User: The target is 3-[(3aS,4S,7aS)-7a-methyl-1,5-dioxo-octahydro-1H-inden-4-yl]propanoyl:CoA ligase from Synergistetes bacterium ADurb.BinA166, possibly just one domain of it: MYPQEVEAILQTHPAIEQAIVVGIPHQVNGEVPKAYVKKKQGESLTPREVIDFCKKHLAHYKVPRSVEFIDAFPLSSTGKVLRRMLKKEAASNV

The starting binder is a nanobody: QVQLQESGGGLVQPGGSLRLSCAASGSISSFLFMGWYRQDPGKGRELVALIYGTGDTMYAGSVKGRFTISRDNAKNTVYLEMSSLKPEDTAVYYCNAVRVNEDGDLERFWGQGTQVTVSS

Computed backbone of the complex, before any changes:
């Protein structure tokens, strides 16, 4: 899975401020992508619109299976996104 | 490493046209996207137009209908056709390209910029 590639595509979307993609467990595929998306202030955007945008620009197997909107990403003391926390949260919600 | 070289900038009157070119030192056929950003002095870079690996395009609202991005994979070049130019389009225009390399890492490339000035 190529989370950086999916993130780069998502961050070209005019309504998306930041996107983080993690792999979550899947019975058939091993892992499937989930996208956490922070919208730009005042923007309206649905999970379907995010997925449709990805379908236009990415091969099918790279398209996130789910999208969750988030107001603030969990950050380290140096300001980096704590991807492991997002991955843990995503896996426990499956 | 891929190097990007912009050309085609210059001084033009309002309502005029310019064609910017961005020549890559290597193949552009596998890039996720390429495109153009512009920057006024003292400000951050603003997206102008992108062309994705699929051939789909995206434009900033301020340039829709006036600018057209295209690519020629045989020449490893991306073009920005600018028409109906306005003084507000005055900026340094930067070529940008993004790909995933053979090791699976994301690579971003920038050109050095070309000045576009729209003035009477």

Where do they meet?

Reply: Mainly on the target's helical residues Gln4, Glu5, Ala8, Ile9, Thr12, Phe53, Lys56 and His57, with loop residues Tyr2, Leu58 and Ala59 nearby. Numbering is sequential along each chain, without an antibody scheme. None of these binders has been made or assayed; structures and outcomes alike are computed.

User: Is the binder change Gly104Asn affinity-enhancing, affinity-reducing or neutral?

Reply: Neutral, as predicted. Gly104, in CDR3, has no lasting contact with the target, and asparagine only grazes the target's Met1, apparently too little to matter. The starting design remains the running best.

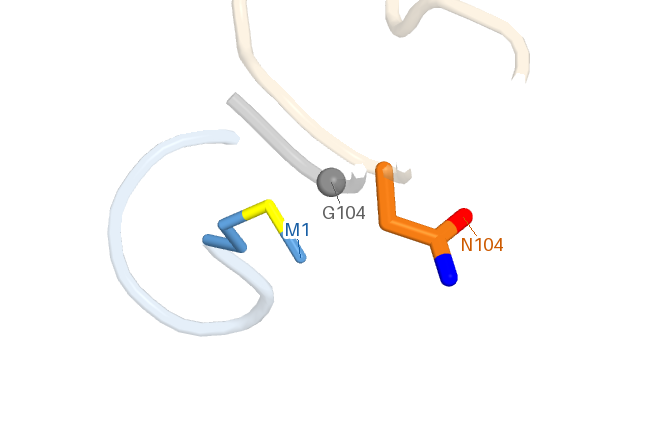
Gly104Asn beside the target's Met1, with the old side chain gray, the new one orange and target residues blue. Each close-up shows one of several predicted models, with close polar atoms joined by dashes; a bond that most other predictions lack is treated as absent in the text.

User: Do Gly104Phe and Leu106Tyr together strengthen or weaken the complex?

Reply: They are predicted to weaken it greatly, and both are dropped. Leu106 in CDR3 lies against the target's Gln4 and Ala8, and its backbone hydrogen-bonds to Gln4. The variant has no reliable pose. Two aromatic rings may crowd this helix, but neither can be blamed alone.

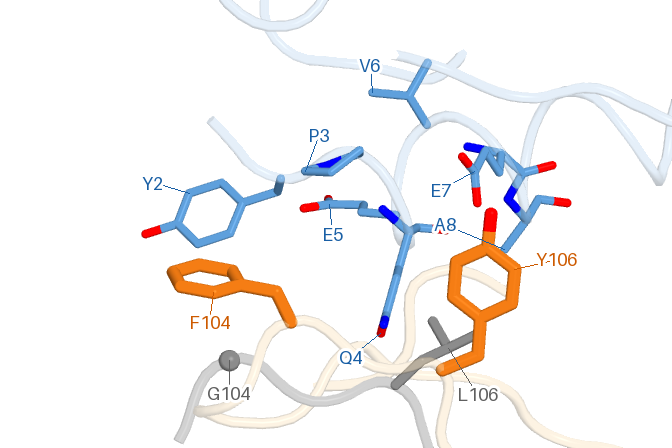
Gly104Phe and Leu106Tyr laid onto the earlier pose, by target residues Tyr2 through Ala8.

User: Should I prioritize Val100Ile?

Reply: No particular reason; predicted binding is about the same. Both side chains rest on the target's Glu5 from CDR3, so the extra carbon finds no new partner, while the binder's Leu106 loses contact with Ala8. Valine stays.

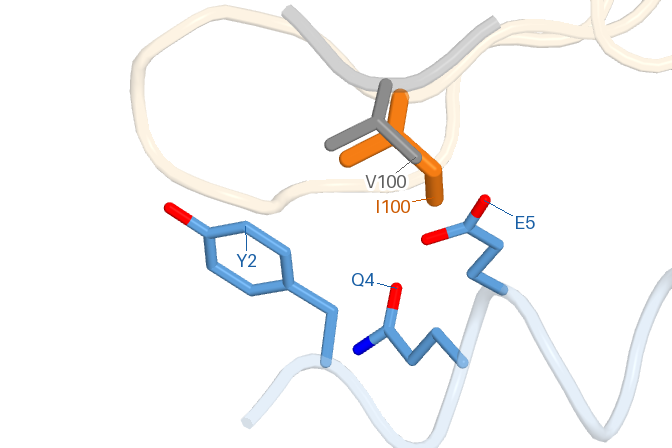
Val100Ile near the target's Tyr2, Gln4 and Glu5.

User: Is Asp105Pro a gain or a loss for binding?

Reply: A wash in the predictions, so it is not kept. Aspartate and proline both just brush the target's Gln4, and Leu106 again slips off Ala8. This CDR3 position seems to need neither its charge nor much flexibility.

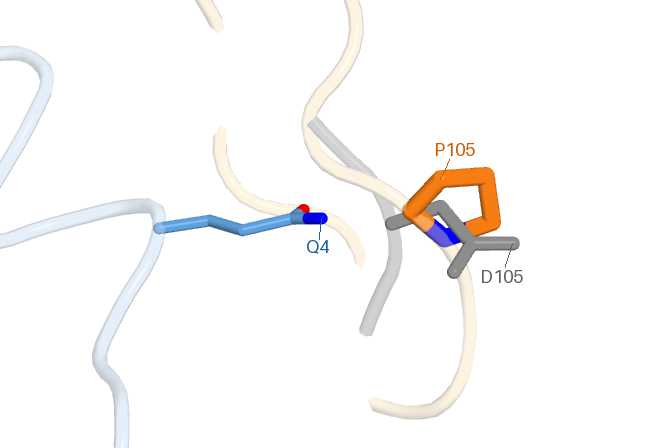
Asp105Pro beside the target's Gln4.

User: How do Tyr52Leu and Asp56Glu alter recognition of the target?

Reply: Predicted recognition worsens sharply, and the pair is discarded. In CDR2, Tyr52 covers the target's Ile9, Thr12 and His57 and hydrogen-bonds to Thr12, while Asp56 leans on His57. The variant cannot be placed with confidence. Losing tyrosine's ring and hydroxyl is a plausible cause, though this pair cannot establish it.

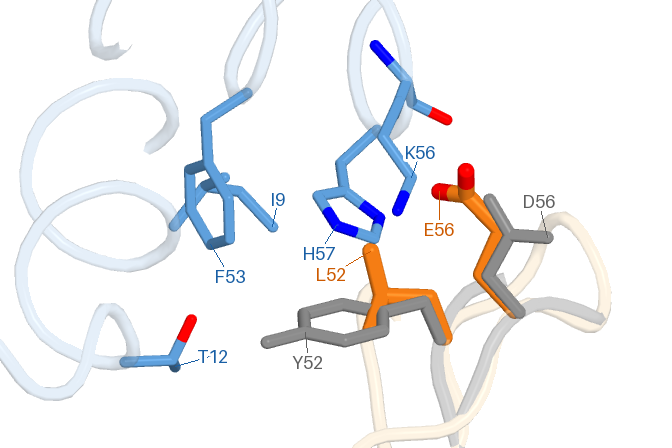
Tyr52Leu and Asp56Glu laid onto the earlier pose, with the target's Ile9, Thr12, Phe53, Lys56 and His57.

User: How would you classify Val100Met?

Reply: Affinity-enhancing, by prediction. Valine packs only on the target's Glu5; methionine keeps that contact and adds Tyr2. Its longer, flexible chain probably reaches an aromatic ring that valine and isoleucine fall short of. This variant becomes the running best.

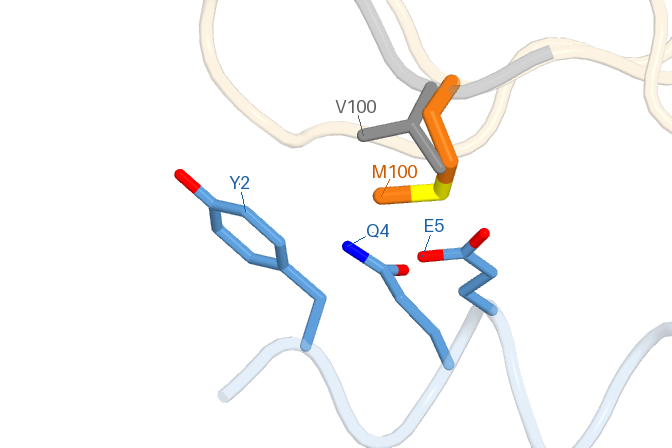
Val100Met among the target's Tyr2, Gln4 and Glu5.

User: Does Leu50Gln strengthen or weaken the complex?

Reply: It weakens the modelled complex severely, so leucine stays. Leu50 in CDR2 sits against the target's Thr12, and with glutamine no dependable pose emerges. A polar amide may be poorly suited to a spot that leucine fills with hydrocarbon.

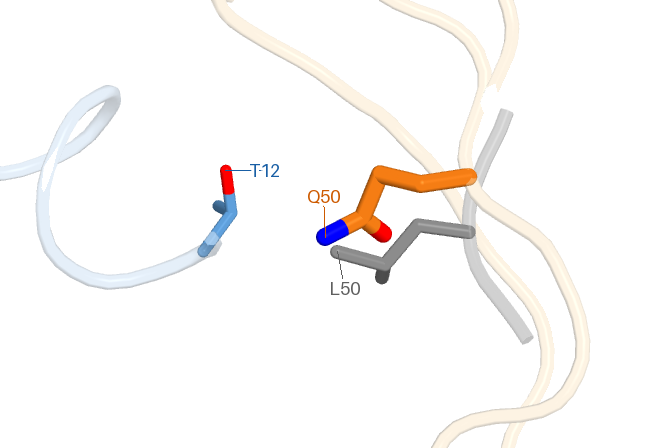
Leu50Gln next to the target's Thr12.

User: Is Asp105Lys worth prioritizing?

Reply: Not especially; expected binding hardly moves, and the change is left out. Aspartate skims the target's Gln4, and lysine holds no steady contact. Tolerating a charge reversal suggests that this side chain faces mostly solvent.

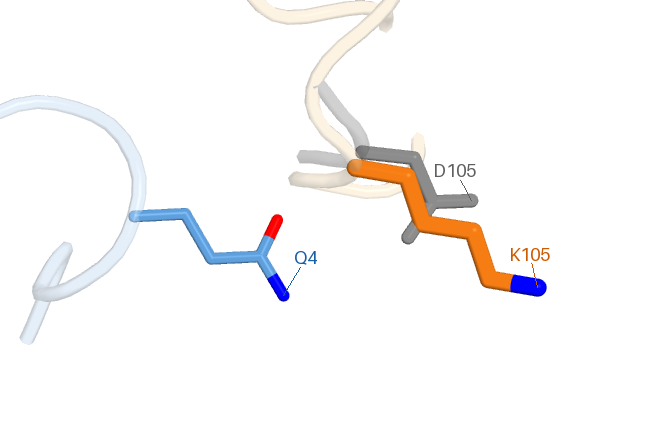
Asp105Lys near the target's Gln4.

User: Are Asp56Glu and Gly104His together a gain or a loss?

Reply: Seemingly neither, in the model, and they are not carried forward. In the running best, Asp56 touches the target's Lys56 and His57; glutamate keeps only His57. Gly104 grazes the target's Tyr2 and Gln4, whereas histidine packs against Tyr2 and hydrogen-bonds to it. The effects might cancel, or both be small. Glutamate's tolerance here casts more suspicion on Tyr52Leu in the earlier pair.

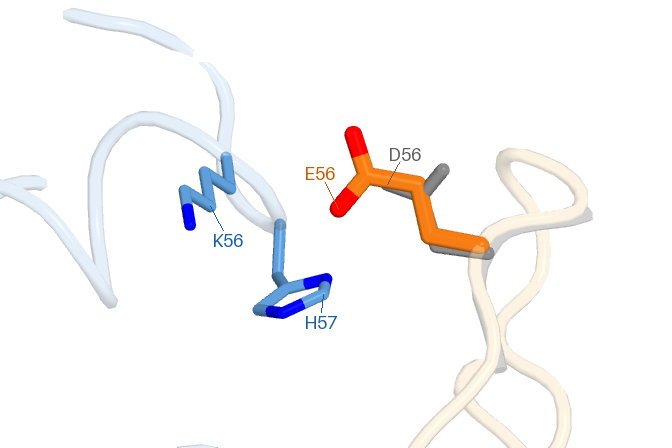
Asp56Glu with the target's Lys56 and His57.

User: What does Phe33Gly do to recognition?

Reply: It is predicted to make it much worse. From CDR1, Phe33 spans the target's Ala8, Ile9 and Thr12, a largely nonpolar patch of helix. Glycine gives no trustworthy pose, probably because removing the ring leaves that patch uncovered. Phenylalanine stays.

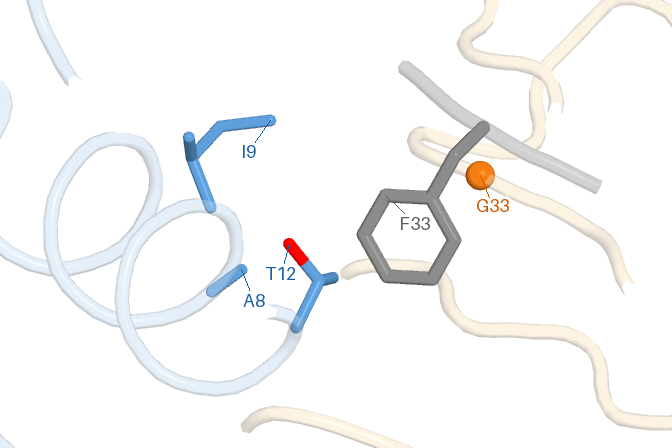
Phe33Gly facing the target's Ala8, Ile9 and Thr12.

User: Is Tyr52Thr enhancing, reducing or neutral for affinity?

Reply: Strongly reducing, in the predictions. Tyrosine bridges the target's Ile9, Thr12 and His57 and hydrogen-bonds to Thr12; the threonine variant has no convincing placement. Threonine also carries a hydroxyl, but presumably lacks the ring's reach and breadth, as leucine does. Tyrosine is retained.

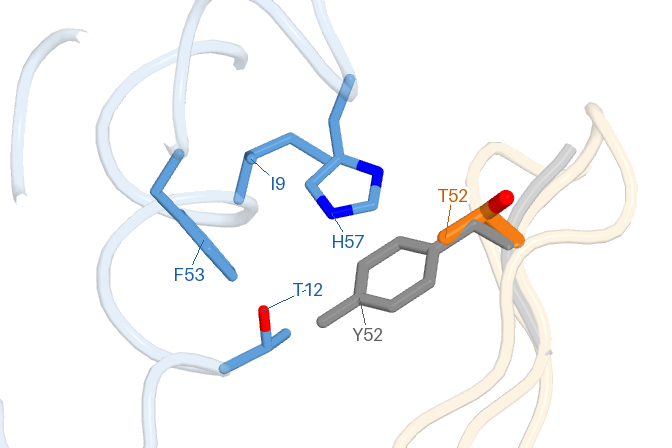
Tyr52Thr laid onto the earlier pose, with the target's Ile9, Thr12, Phe53 and His57.

User: Does Asp56Ser make the complex stronger or weaker?

Reply: Stronger, as computed. Aspartate only packs against the target's Lys56 and His57. Serine still touches Lys56 and hydrogen-bonds to both its backbone and His57. A small hydroxyl probably fits here better than either acid. Elsewhere, the binder's Thr54 gains contact with the target's Leu58, while the binder's Met58 loses Pro14 and Met100 loses Tyr2. This is the new running best, carrying Val100Met and Asp56Ser.

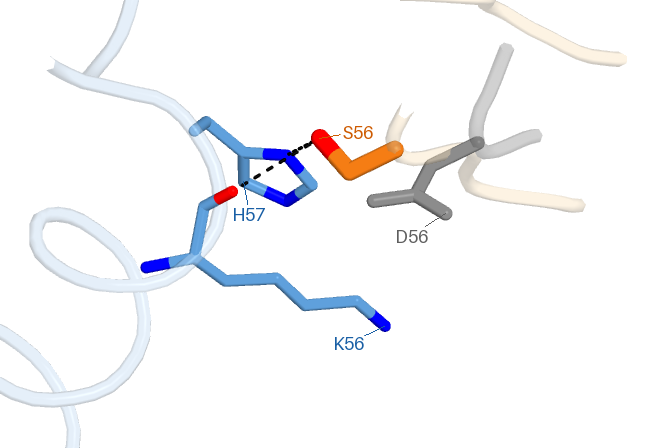
Asp56Ser with the target's Lys56 and His57.

User: Should Thr57Asn be a priority?

Reply: No reason for it; predicted binding is essentially level. Either residue at this CDR2 position only skirts the target's Lys56 and His57. The binder's Met58 regains the target's Pro14 without evident benefit, and threonine stays.

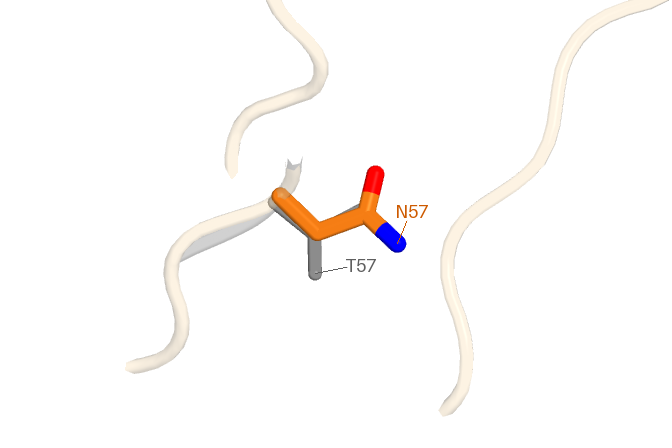
Thr57Asn, with no target residue close enough to be drawn.

User: Do Thr54Val and Met58Leu amount to a gain or a loss?

Reply: A predicted gain, and both join the running best. In CDR2, valine keeps threonine's packing on the target's His57 and Leu58 but gives up a hydrogen bond to the Lys56 backbone. The binder's new Leu58 keeps methionine's contact with the target's Phe53 but not Thr12, and Met100 returns to Tyr2. Nonpolar valine may suit the neighbouring leucine, but the contacts do not clearly explain the gain, and neither change can take sole credit.

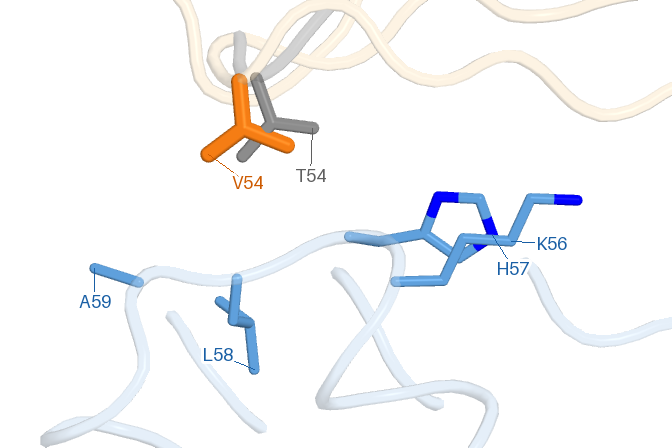
Thr54Val near the target's Lys56, His57, Leu58 and Ala59.

User: How does Gly53Ser affect recognition?

Reply: Modelled recognition is about unchanged. Neither glycine nor serine at this CDR2 position makes sustained contact with the target, so the hydroxyl apparently has nothing to engage. Glycine stays.

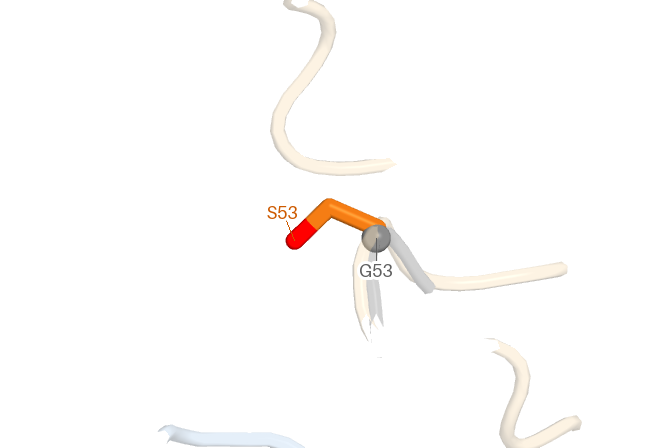
Gly53Ser, with no target residue near enough to appear.

User: How do you classify Gly53Ser combined with Met100Leu?

Reply: Neutral for predicted affinity, so the running best stands. Ser53 again stays clear of the target. Met100 by now contacts the target's Tyr2, Gln4 and Glu5, while leucine keeps only Tyr2. That hints that reaching Tyr2 is the useful part.

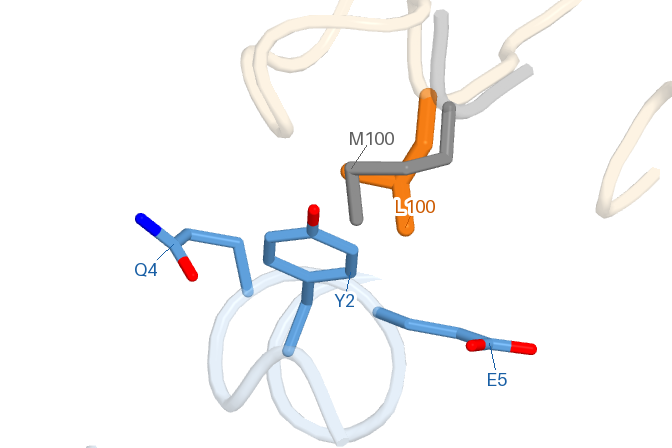
Met100Leu by the target's Tyr2, Gln4 and Glu5.

User: Which design is best overall?

Reply: The one carrying Thr54Val, Asp56Ser, Met58Leu and Val100Met. It has a confidently modelled interface and is predicted to bind far better than the start: QVQLQESGGGLVQPGGSLRLSCAASGSISSFLFMGWYRQDPGKGRELVALIYGVGSTLYAGSVKGRFTISRDNAKNTVYLEMSSLKPEDTAVYYCNAVRMNEDGDLERFWGQGTQVTVSS

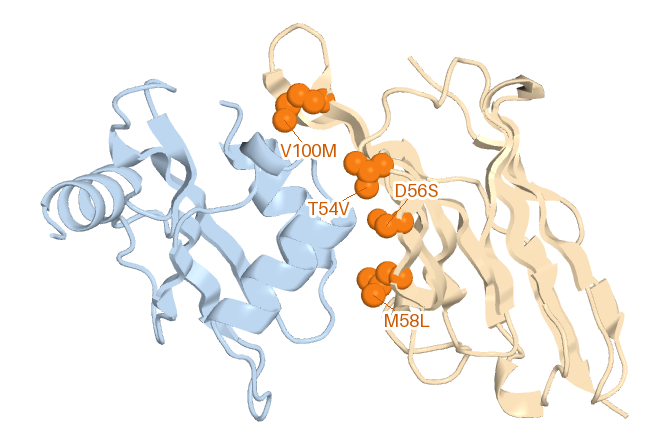
The final complex, target pale blue and binder pale orange, with side chains that differ from the start as orange spheres.

User: What does this target want from a binder?

Reply: The predictions favor a core of aromatic Phe33 and Tyr52 with nonpolar Leu50, covering the target's Ala8, Ile9 and Thr12, with Tyr52 also hydrogen-bonding to Thr12 and reaching His57. On one side they favor a small hydroxyl at binder position 56, bonding to the target's His57 and Lys56 backbone, and the nonpolar pair Val54 and Leu58 against the target's His57, Leu58 and Phe53. On the other they favor methionine at 100, or apparently leucine, reaching the target's Tyr2. Leu106 stays on Gln4 and Ala8, and Leu32, never varied, on Glu5.

They disfavor shrinking binder residues 33 or 52, putting a polar amide at 50, and placing bulky aromatics at 104 and 106 together. Changes at the peripheral positions 53, 57 and 105, or asparagine at 104, are expected to offer little.